Minibinder design against a DUF2218 domain-containing protein

The target is a DUF2218 domain-containing protein from Actinomycetes, possibly a single domain of the full protein.

Target sequence: MSDERSSTASVSTTSPERYAKQLAAHLGRRAQVRQIDGDTEITFDEGACLLQPGDNVLHLRASSRDEDGLAIVKDVVGRHLERFGQRHELRVDWHDE

The site is mostly helical and mixes basic and aromatic side chains. It spans the target's Arg18 to Arg30, together with His80, Arg83, Phe84 and the loop residues Gln86 and Arg87.

The starting design is a helical minibinder of 72 residues: NLSYEEQAAEILYRLYKAGFGGEMGDFYVSVIRNPKEASDEEVEFVLFAAENISEELLELVKNYIEEVRRLQ

Backbone model:
């Protein structure tokens, strides 16, 4: 099995750009960060996550070559975002594709 | 009547208790320990984290950074 695996989440927030920047700054200490026109891609050894700010929403797409890597990316990104947004009770609900 | 060192420690403790410690916290430690060396963007990240904890912490961090940056 060599197919790319992915999962998405859409996080309601009035500060999608601020959270994306915070995630990139924080996770970029252990991962590669690339800016793509206002979107941010964070690449780990285990896989990647694309952060796409929208109108009052931050879209997340996690991907990996295997299910274990996908689970790690989802957990790392999700935990950090929920921590940053704890005052506003942000929830990251992943939907596997 | 806290010294700047004590204020830094208090801020870092509050960030730690709110879950901004450990591997997540090394960035905030760097900024809080050396505000003069931090860029405005790096300071903004700390202020956003504080804002997401409480208005009281946000004001504490703002005042601390402003005061330390004014020192020789």
């Amino acid at each position: 099995m060599s197919d790319e695996r992915s999962s998405t989440a859409s996080v309601s927030t009035t500060s999608p750009e601020r959270y994306a920047k915070q995630l990139a700054a924080h996770l970029g200490r252990r991962a590669q960060v690339r800016q793509i026109d206002g979107d941010t891609e964070i690449t780990f050894d285990e896989g990647a996550c694309l952060l796409q700010p929208g109108d009052n929403v931050l879209h997340l797409r996690a991907s990996s070559r295997d299910e274990d890597g996908l689970a790690i990316v989802k957990d790392v990104v999700g935990r950090h975002l929920e921590r940053f947004g704890q005052r506003h009770e942000l929830r990251v609900d992943w939907h596997d594709e | 009547n806290l010294s700047y060192e004590e204020q830094a420690a208090e801020i870092l403790y509050r960030l730690y208790k709110a879950g901004f410690g450990g591997e997540m916290g090394d960035f905030y430690v760097s900024v809080i320990r050396n505000p003069k060396e931090a860029s405005d963007e790096e300071v903004e990240f700390v202020l956003f984290a504080a804002e997401n904890i409480s208005e009281e912490l946000l004001e504490l961090v703002k005042n601390y950074i402003e005061e330390v940056r004014r020192l020789q």

All structures and binding effects here are computed estimates, which only experiments could confirm. Each mutant is made from, and compared with, the best binder so far, called the template.

1. Relative to the template, changing serine 54 to arginine is predicted to leave binding about the same. Either side chain at this loop position only grazes the target's Arg87, which may be why the added charge matters little. Elsewhere, binder Glu23 gains a backbone hydrogen bond with target Arg29. The template stays.

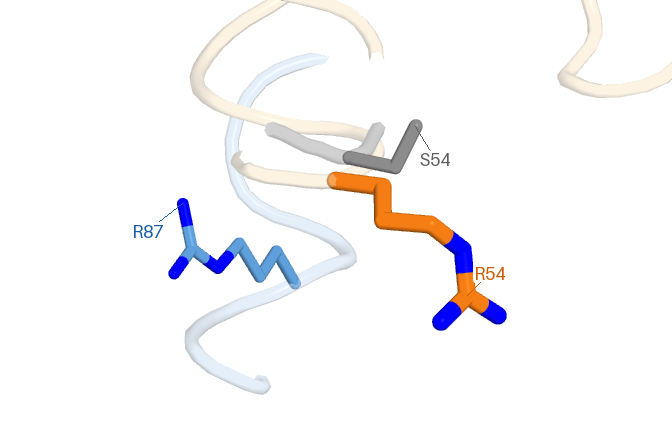
Serine 54 to arginine near target Arg87, with the old side chain gray, the new one orange and target residues blue. Throughout, dashed lines are the polar contacts of just the one model drawn; only those that persist from model to model count as bonds in the text.

2. With alanine 18 to proline and tyrosine 28 to phenylalanine, predicted recognition of the target is far poorer, and no reliable complex emerges. In the template, Ala18 in helix 1 makes a backbone hydrogen bond with target Gln86, while Tyr28 in helix 2 hydrogen-bonds to target Gln22 and rests against His26. Proline can distort a helix and phenylalanine lacks the hydroxyl, so either could be responsible.

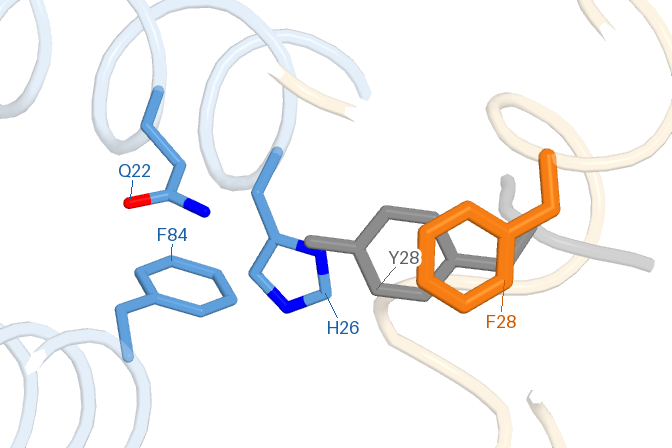
Tyrosine 28 to phenylalanine, with target Gln22, His26 and Phe84.

3. Changing phenylalanine 20 to tryptophan is expected to make the binder stick less tightly. The template's loop phenylalanine lies against the target's Arg83 and Phe84, whereas the mutant cannot be placed with confidence. The larger indole ring may not fit this spot.

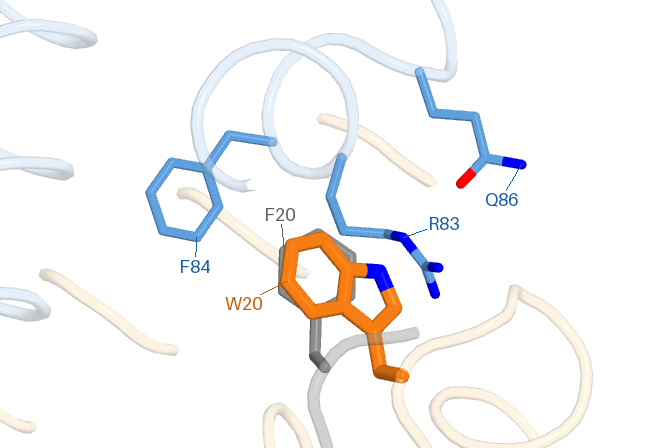
Phenylalanine 20 to tryptophan, with target Arg83, Phe84 and Gln86.

4. The binder bearing phenylalanine 20 to tyrosine, phenylalanine 45 to glutamate and leucine 71 to glutamate is predicted to stick far worse than the template. Its pose is uncertain. Position 20 gains a hydroxyl beside target Arg83 and Phe84, and a charge replaces the helix 3 ring that covered target Lys21, Gln22 and Ala25. Binder Leu71 had no steady contact. The three effects cannot be separated.

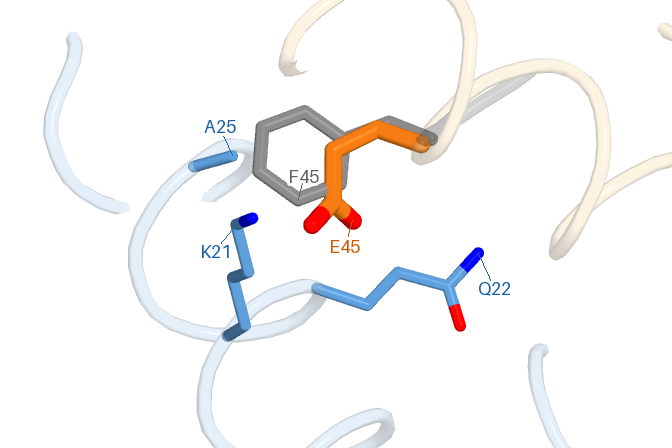
Phenylalanine 45 to glutamate, with target Lys21, Gln22 and Ala25.

5. After methionine 24 to glutamine and asparagine 52 to leucine, the modelled hold is far looser, with no dependable pose. The template's Met24 nestles against target His80, Arg83 and Phe84, a patch that may suit a polar amide poorly. Its Asn52 hydrogen-bonds to target Tyr19, touches Phe84 and pairs backbones with Arg87, and leucine has no side-chain group for hydrogen bonding. Either change may contribute.

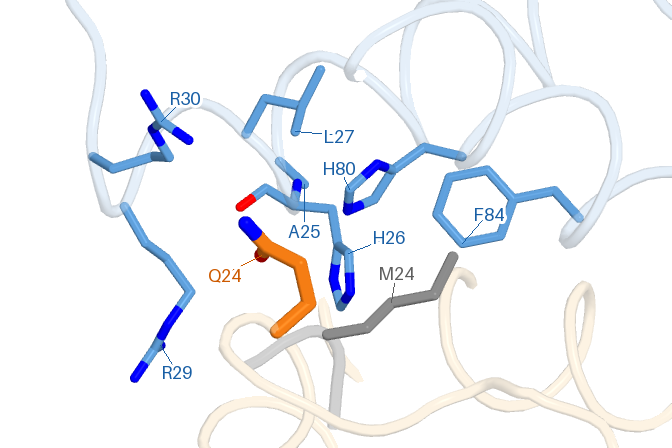
Methionine 24 to glutamine, laid onto the template's pose, with target Ala25, His26, Arg29, His80 and Phe84 among the residues drawn.

6. With glutamate 51 changed to phenylalanine, the mutant is predicted to bind far worse than the template. The helix 3 glutamate forms a salt bridge with target Arg18 and a backbone hydrogen bond with Arg87, while the mutant finds no convincing placement. An acid seems better suited than a bulky neutral ring to these arginines.

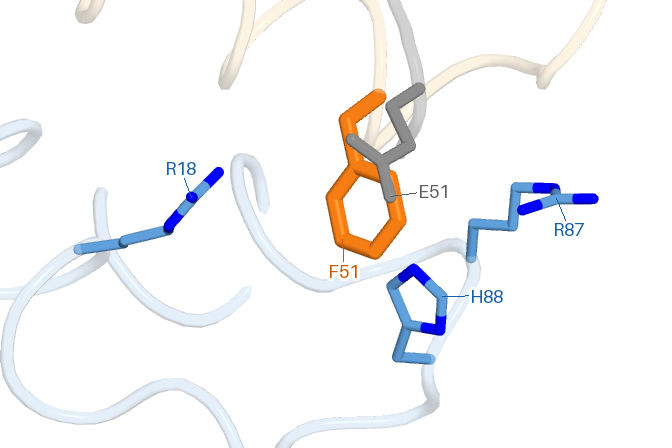
Glutamate 51 to phenylalanine, with target Arg18, Arg87 and His88.

7. With glycine 19 to alanine, glutamate 23 to lysine and alanine 49 to isoleucine, computed recognition is poorer and the pose is unreliable. Binder Gly19 and Ala49 only brushed target Arg83 and Gln22, respectively, and Glu23 had no steady partner, so the contacts do not explain the loss. Crowding, or positive charge near a basic surface, may play a part.

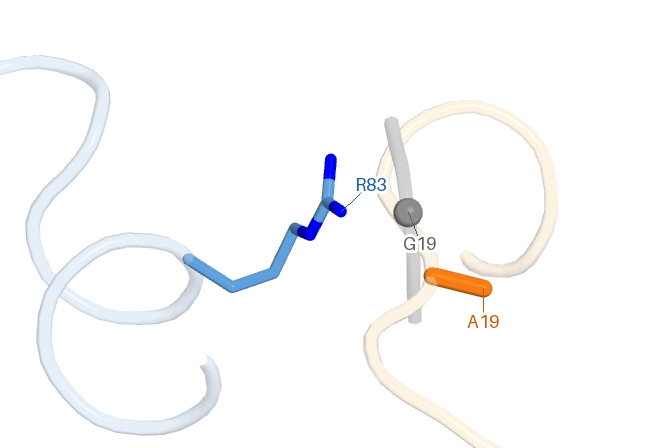
Glycine 19 to alanine, laid onto the template's pose, with target Arg83.

8. Changing phenylalanine 48 to glutamine is predicted to make the binder stick much less tightly. The helix 3 ring sits against the target's Arg18, Tyr19 and Gln22, and no trustworthy complex forms without it. Glutamine presumably cannot replace that broad nonpolar face.

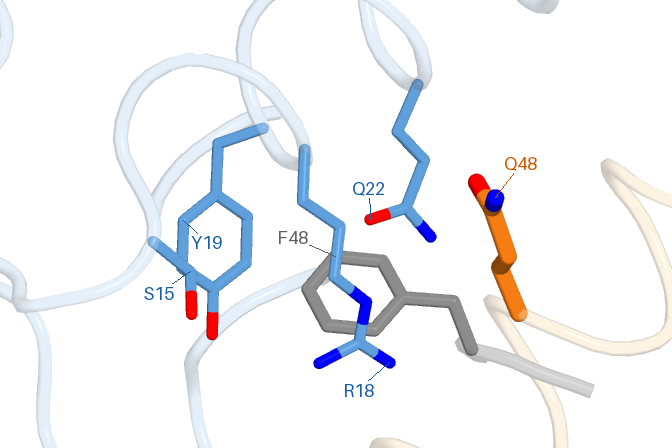
Phenylalanine 48 to glutamine, with target Ser15, Arg18, Tyr19 and Gln22.

9. The binder bearing phenylalanine 27 to leucine, phenylalanine 45 to asparagine and leucine 58 to histidine is predicted to stick far better, and becomes the template. Leu27 keeps the contact with target Arg29 but not His26. Asn45 trades the ring's packing for a hydrogen bond to target Arg18, retaining the backbone bond with Gln22. Position 58 still has no steady contact. Binder Glu23 now hydrogen-bonds to target His26 and His80, while Tyr28 leaves target His26 and Glu51 loses its salt bridge to target Arg18. Smaller side chains may let the binder settle differently, though no single change can be credited.

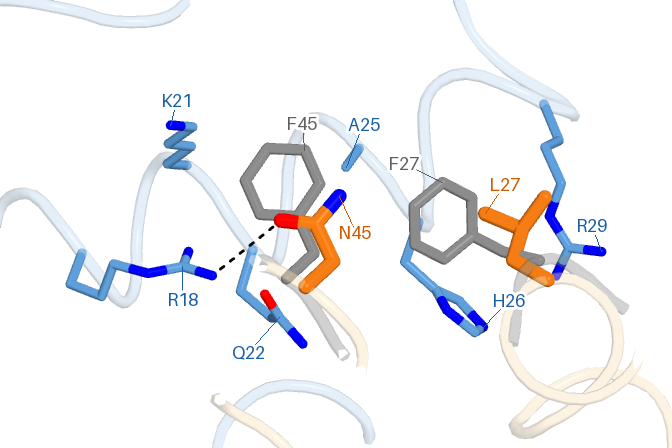
Phenylalanine 45 to asparagine and phenylalanine 27 to leucine, with target Arg18, Lys21, Gln22, Ala25, His26 and Arg29.

10. After asparagine 52 to glycine, the binder is expected to hold on more tightly, and this mutant becomes the template. Glycine gives up the hydrogen bond to target Tyr19 and the contact with Phe84, but keeps the backbone pairing with Arg87. Binder Tyr28 now reaches target Phe84. The backbone seems to be what counts here, and removing the side chain may allow a closer fit.

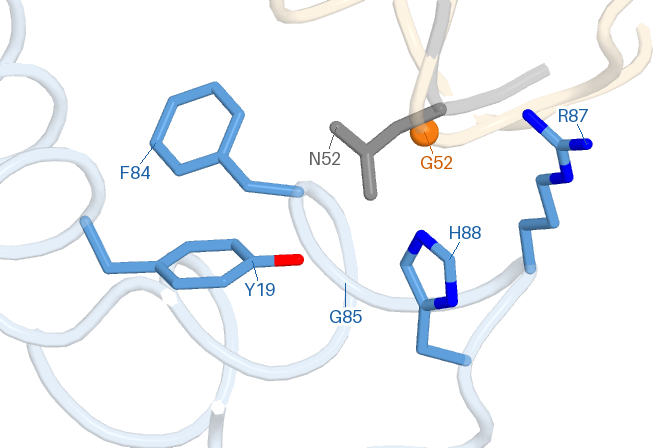
Asparagine 52 to glycine, with target Tyr19, Phe84, Gly85, Arg87 and His88.

11. Relative to the template, the mutant with glutamate 44 to methionine, glutamate 51 to tyrosine and glutamate 55 to leucine is predicted to bind far worse. By now, binder Glu44 forms a salt bridge with target Lys21, and Glu51 and Glu55 form salt bridges with target Arg87. The mutant lacks these acids and has no credible pose. Lost charge pairing is a likely cause, though each position's share is unknown.

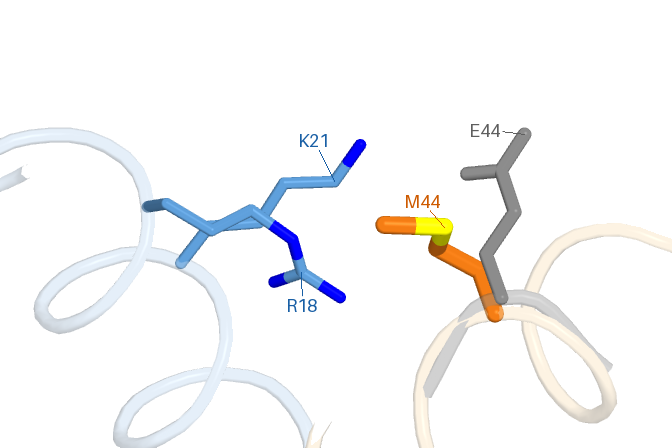
Glutamate 44 to methionine, laid onto the template's pose, with target Arg18 and Lys21.

12. With methionine 24 to tyrosine, leucine 27 to valine and alanine 49 to threonine, predicted recognition is far poorer. Tyr24 hydrogen-bonds to target Arg79 and still meets His80 and Arg83, but loses Phe84, as does binder Tyr28. Val27 stays against target Arg29, and Thr49 turns a glancing contact with target Gln22 into a hydrogen bond. The new bonds may not make up for uncovering Phe84.

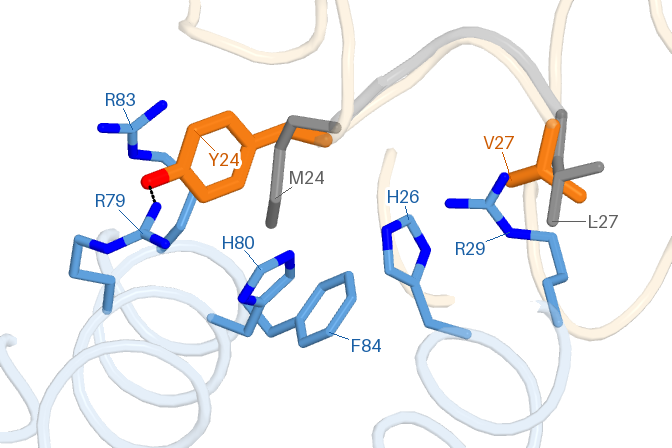
Methionine 24 to tyrosine and leucine 27 to valine, with target His26, Arg29, Arg79, His80, Arg83 and Phe84.

13. Changing alanine 18 to leucine is expected to make the binder stick much less tightly. Its backbone hydrogen bond moves from target Gln86 to Arg83. Binder Leu27 gains target Ala25 and His26, and Phe48 gains target Ser15, but Tyr28 loses target Gln22 and Phe84, and Asn45 loses its backbone bond with that same glutamine. The extra bulk appears to shift the binder into a less favorable position.

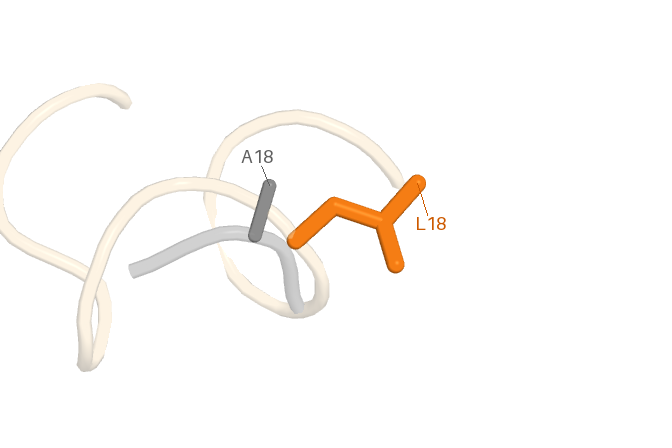
Alanine 18 to leucine, with the old binder laid onto the new pose and no target residue close enough to draw.

14. The binder bearing tyrosine 28 to threonine is predicted to stick far worse than the template, and its placement is uncertain. Tyrosine hydrogen-bonds to target Gln22 while leaning on Phe84. Threonine also has a hydroxyl, but is probably too short to serve both partners.

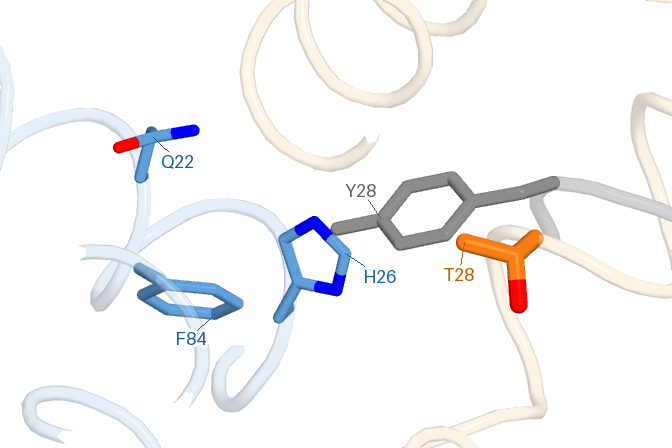
Tyrosine 28 to threonine, with target Gln22, His26 and Phe84.

15. After phenylalanine 20 to tryptophan, now on the updated template, the modelled hold is far looser. Phenylalanine still lies against target Arg83 and Phe84, and tryptophan again yields no reliable complex. The same direction in two backgrounds suggests a size limit here.

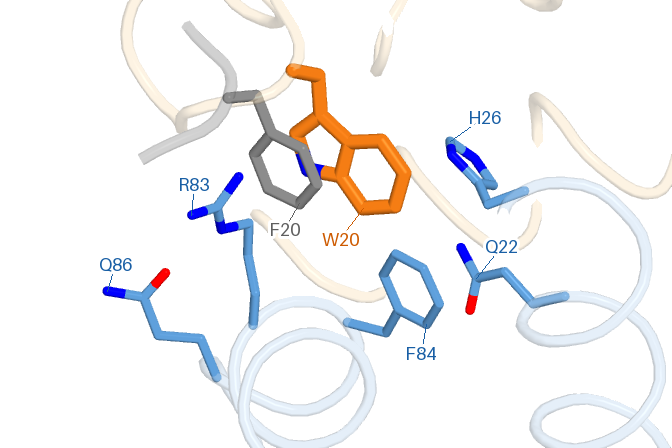
Phenylalanine 20 to tryptophan, with target Gln22, His26, Arg83, Phe84 and Gln86.

16. Relative to the template, the mutant with glycine 21 to aspartate and glutamate 51 to aspartate is predicted to bind better, and both changes are kept. Loop position 21 has no steady contact before or after. Asp51 preserves the salt bridge and backbone hydrogen bond with target Arg87. Binder Leu27 and Tyr28 regain contact with target His26, the tyrosine adding a hydrogen bond. A shorter acid or extra negative charge might help, but the two changes are not tested apart.

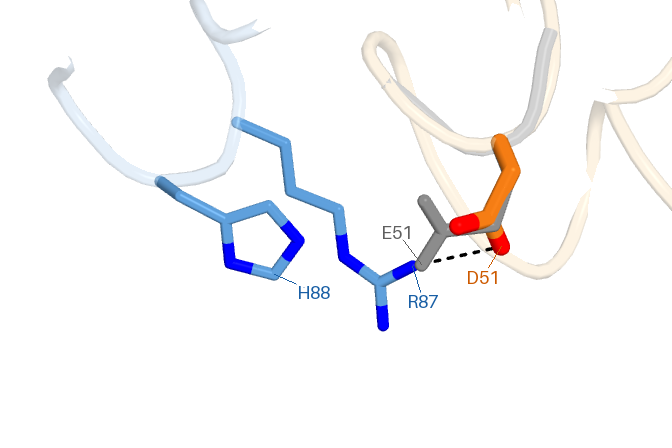
Glutamate 51 to aspartate, with target Arg87 and His88.

The best design overall is mutant 16, which also carries the changes from mutants 9 and 10. It is predicted to bind far better than the starting design, with a confidently modelled interface.

Final sequence: NLSYEEQAAEILYRLYKAGFDGEMGDLYVSVIRNPKEASDEEVENVLFAADGISEELHELVKNYIEEVRRLQ

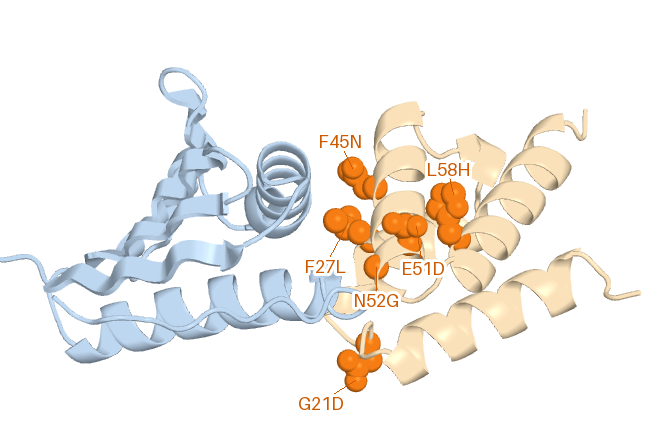
The final complex, with the target pale blue, the binder pale orange and side chains that differ from the start as orange spheres.

The predictions favor a binder with a closely fitted nonpolar center. Phe20 and Met24 cover the target's Arg83 and Phe84, Phe48 lies against target Arg18, Tyr19 and Gln22, and Tyr28 links target Gln22, His26 and Phe84. Single changes support the existing residues at 20, 28 and 48, while the case for Met24 rests on combined mutants.

Around that center, the predictions favor acids facing the target's basic residues: binder Asp51 and Glu55 at Arg87, Glu44 at Lys21 and Asp26 at Arg29, with Glu23 hydrogen-bonding to the target's His26 and His80. Small residues are favored at binder positions 18 and 52, which make backbone hydrogen bonds with target Gln86 and Arg87, respectively. Binder Leu27 and Asn45 are supported only as part of a group, along with His58. The predictions argue against enlarging positions 18 or 20, removing the rings at 28 or 48, and replacing the interface acids with bulky neutral side chains.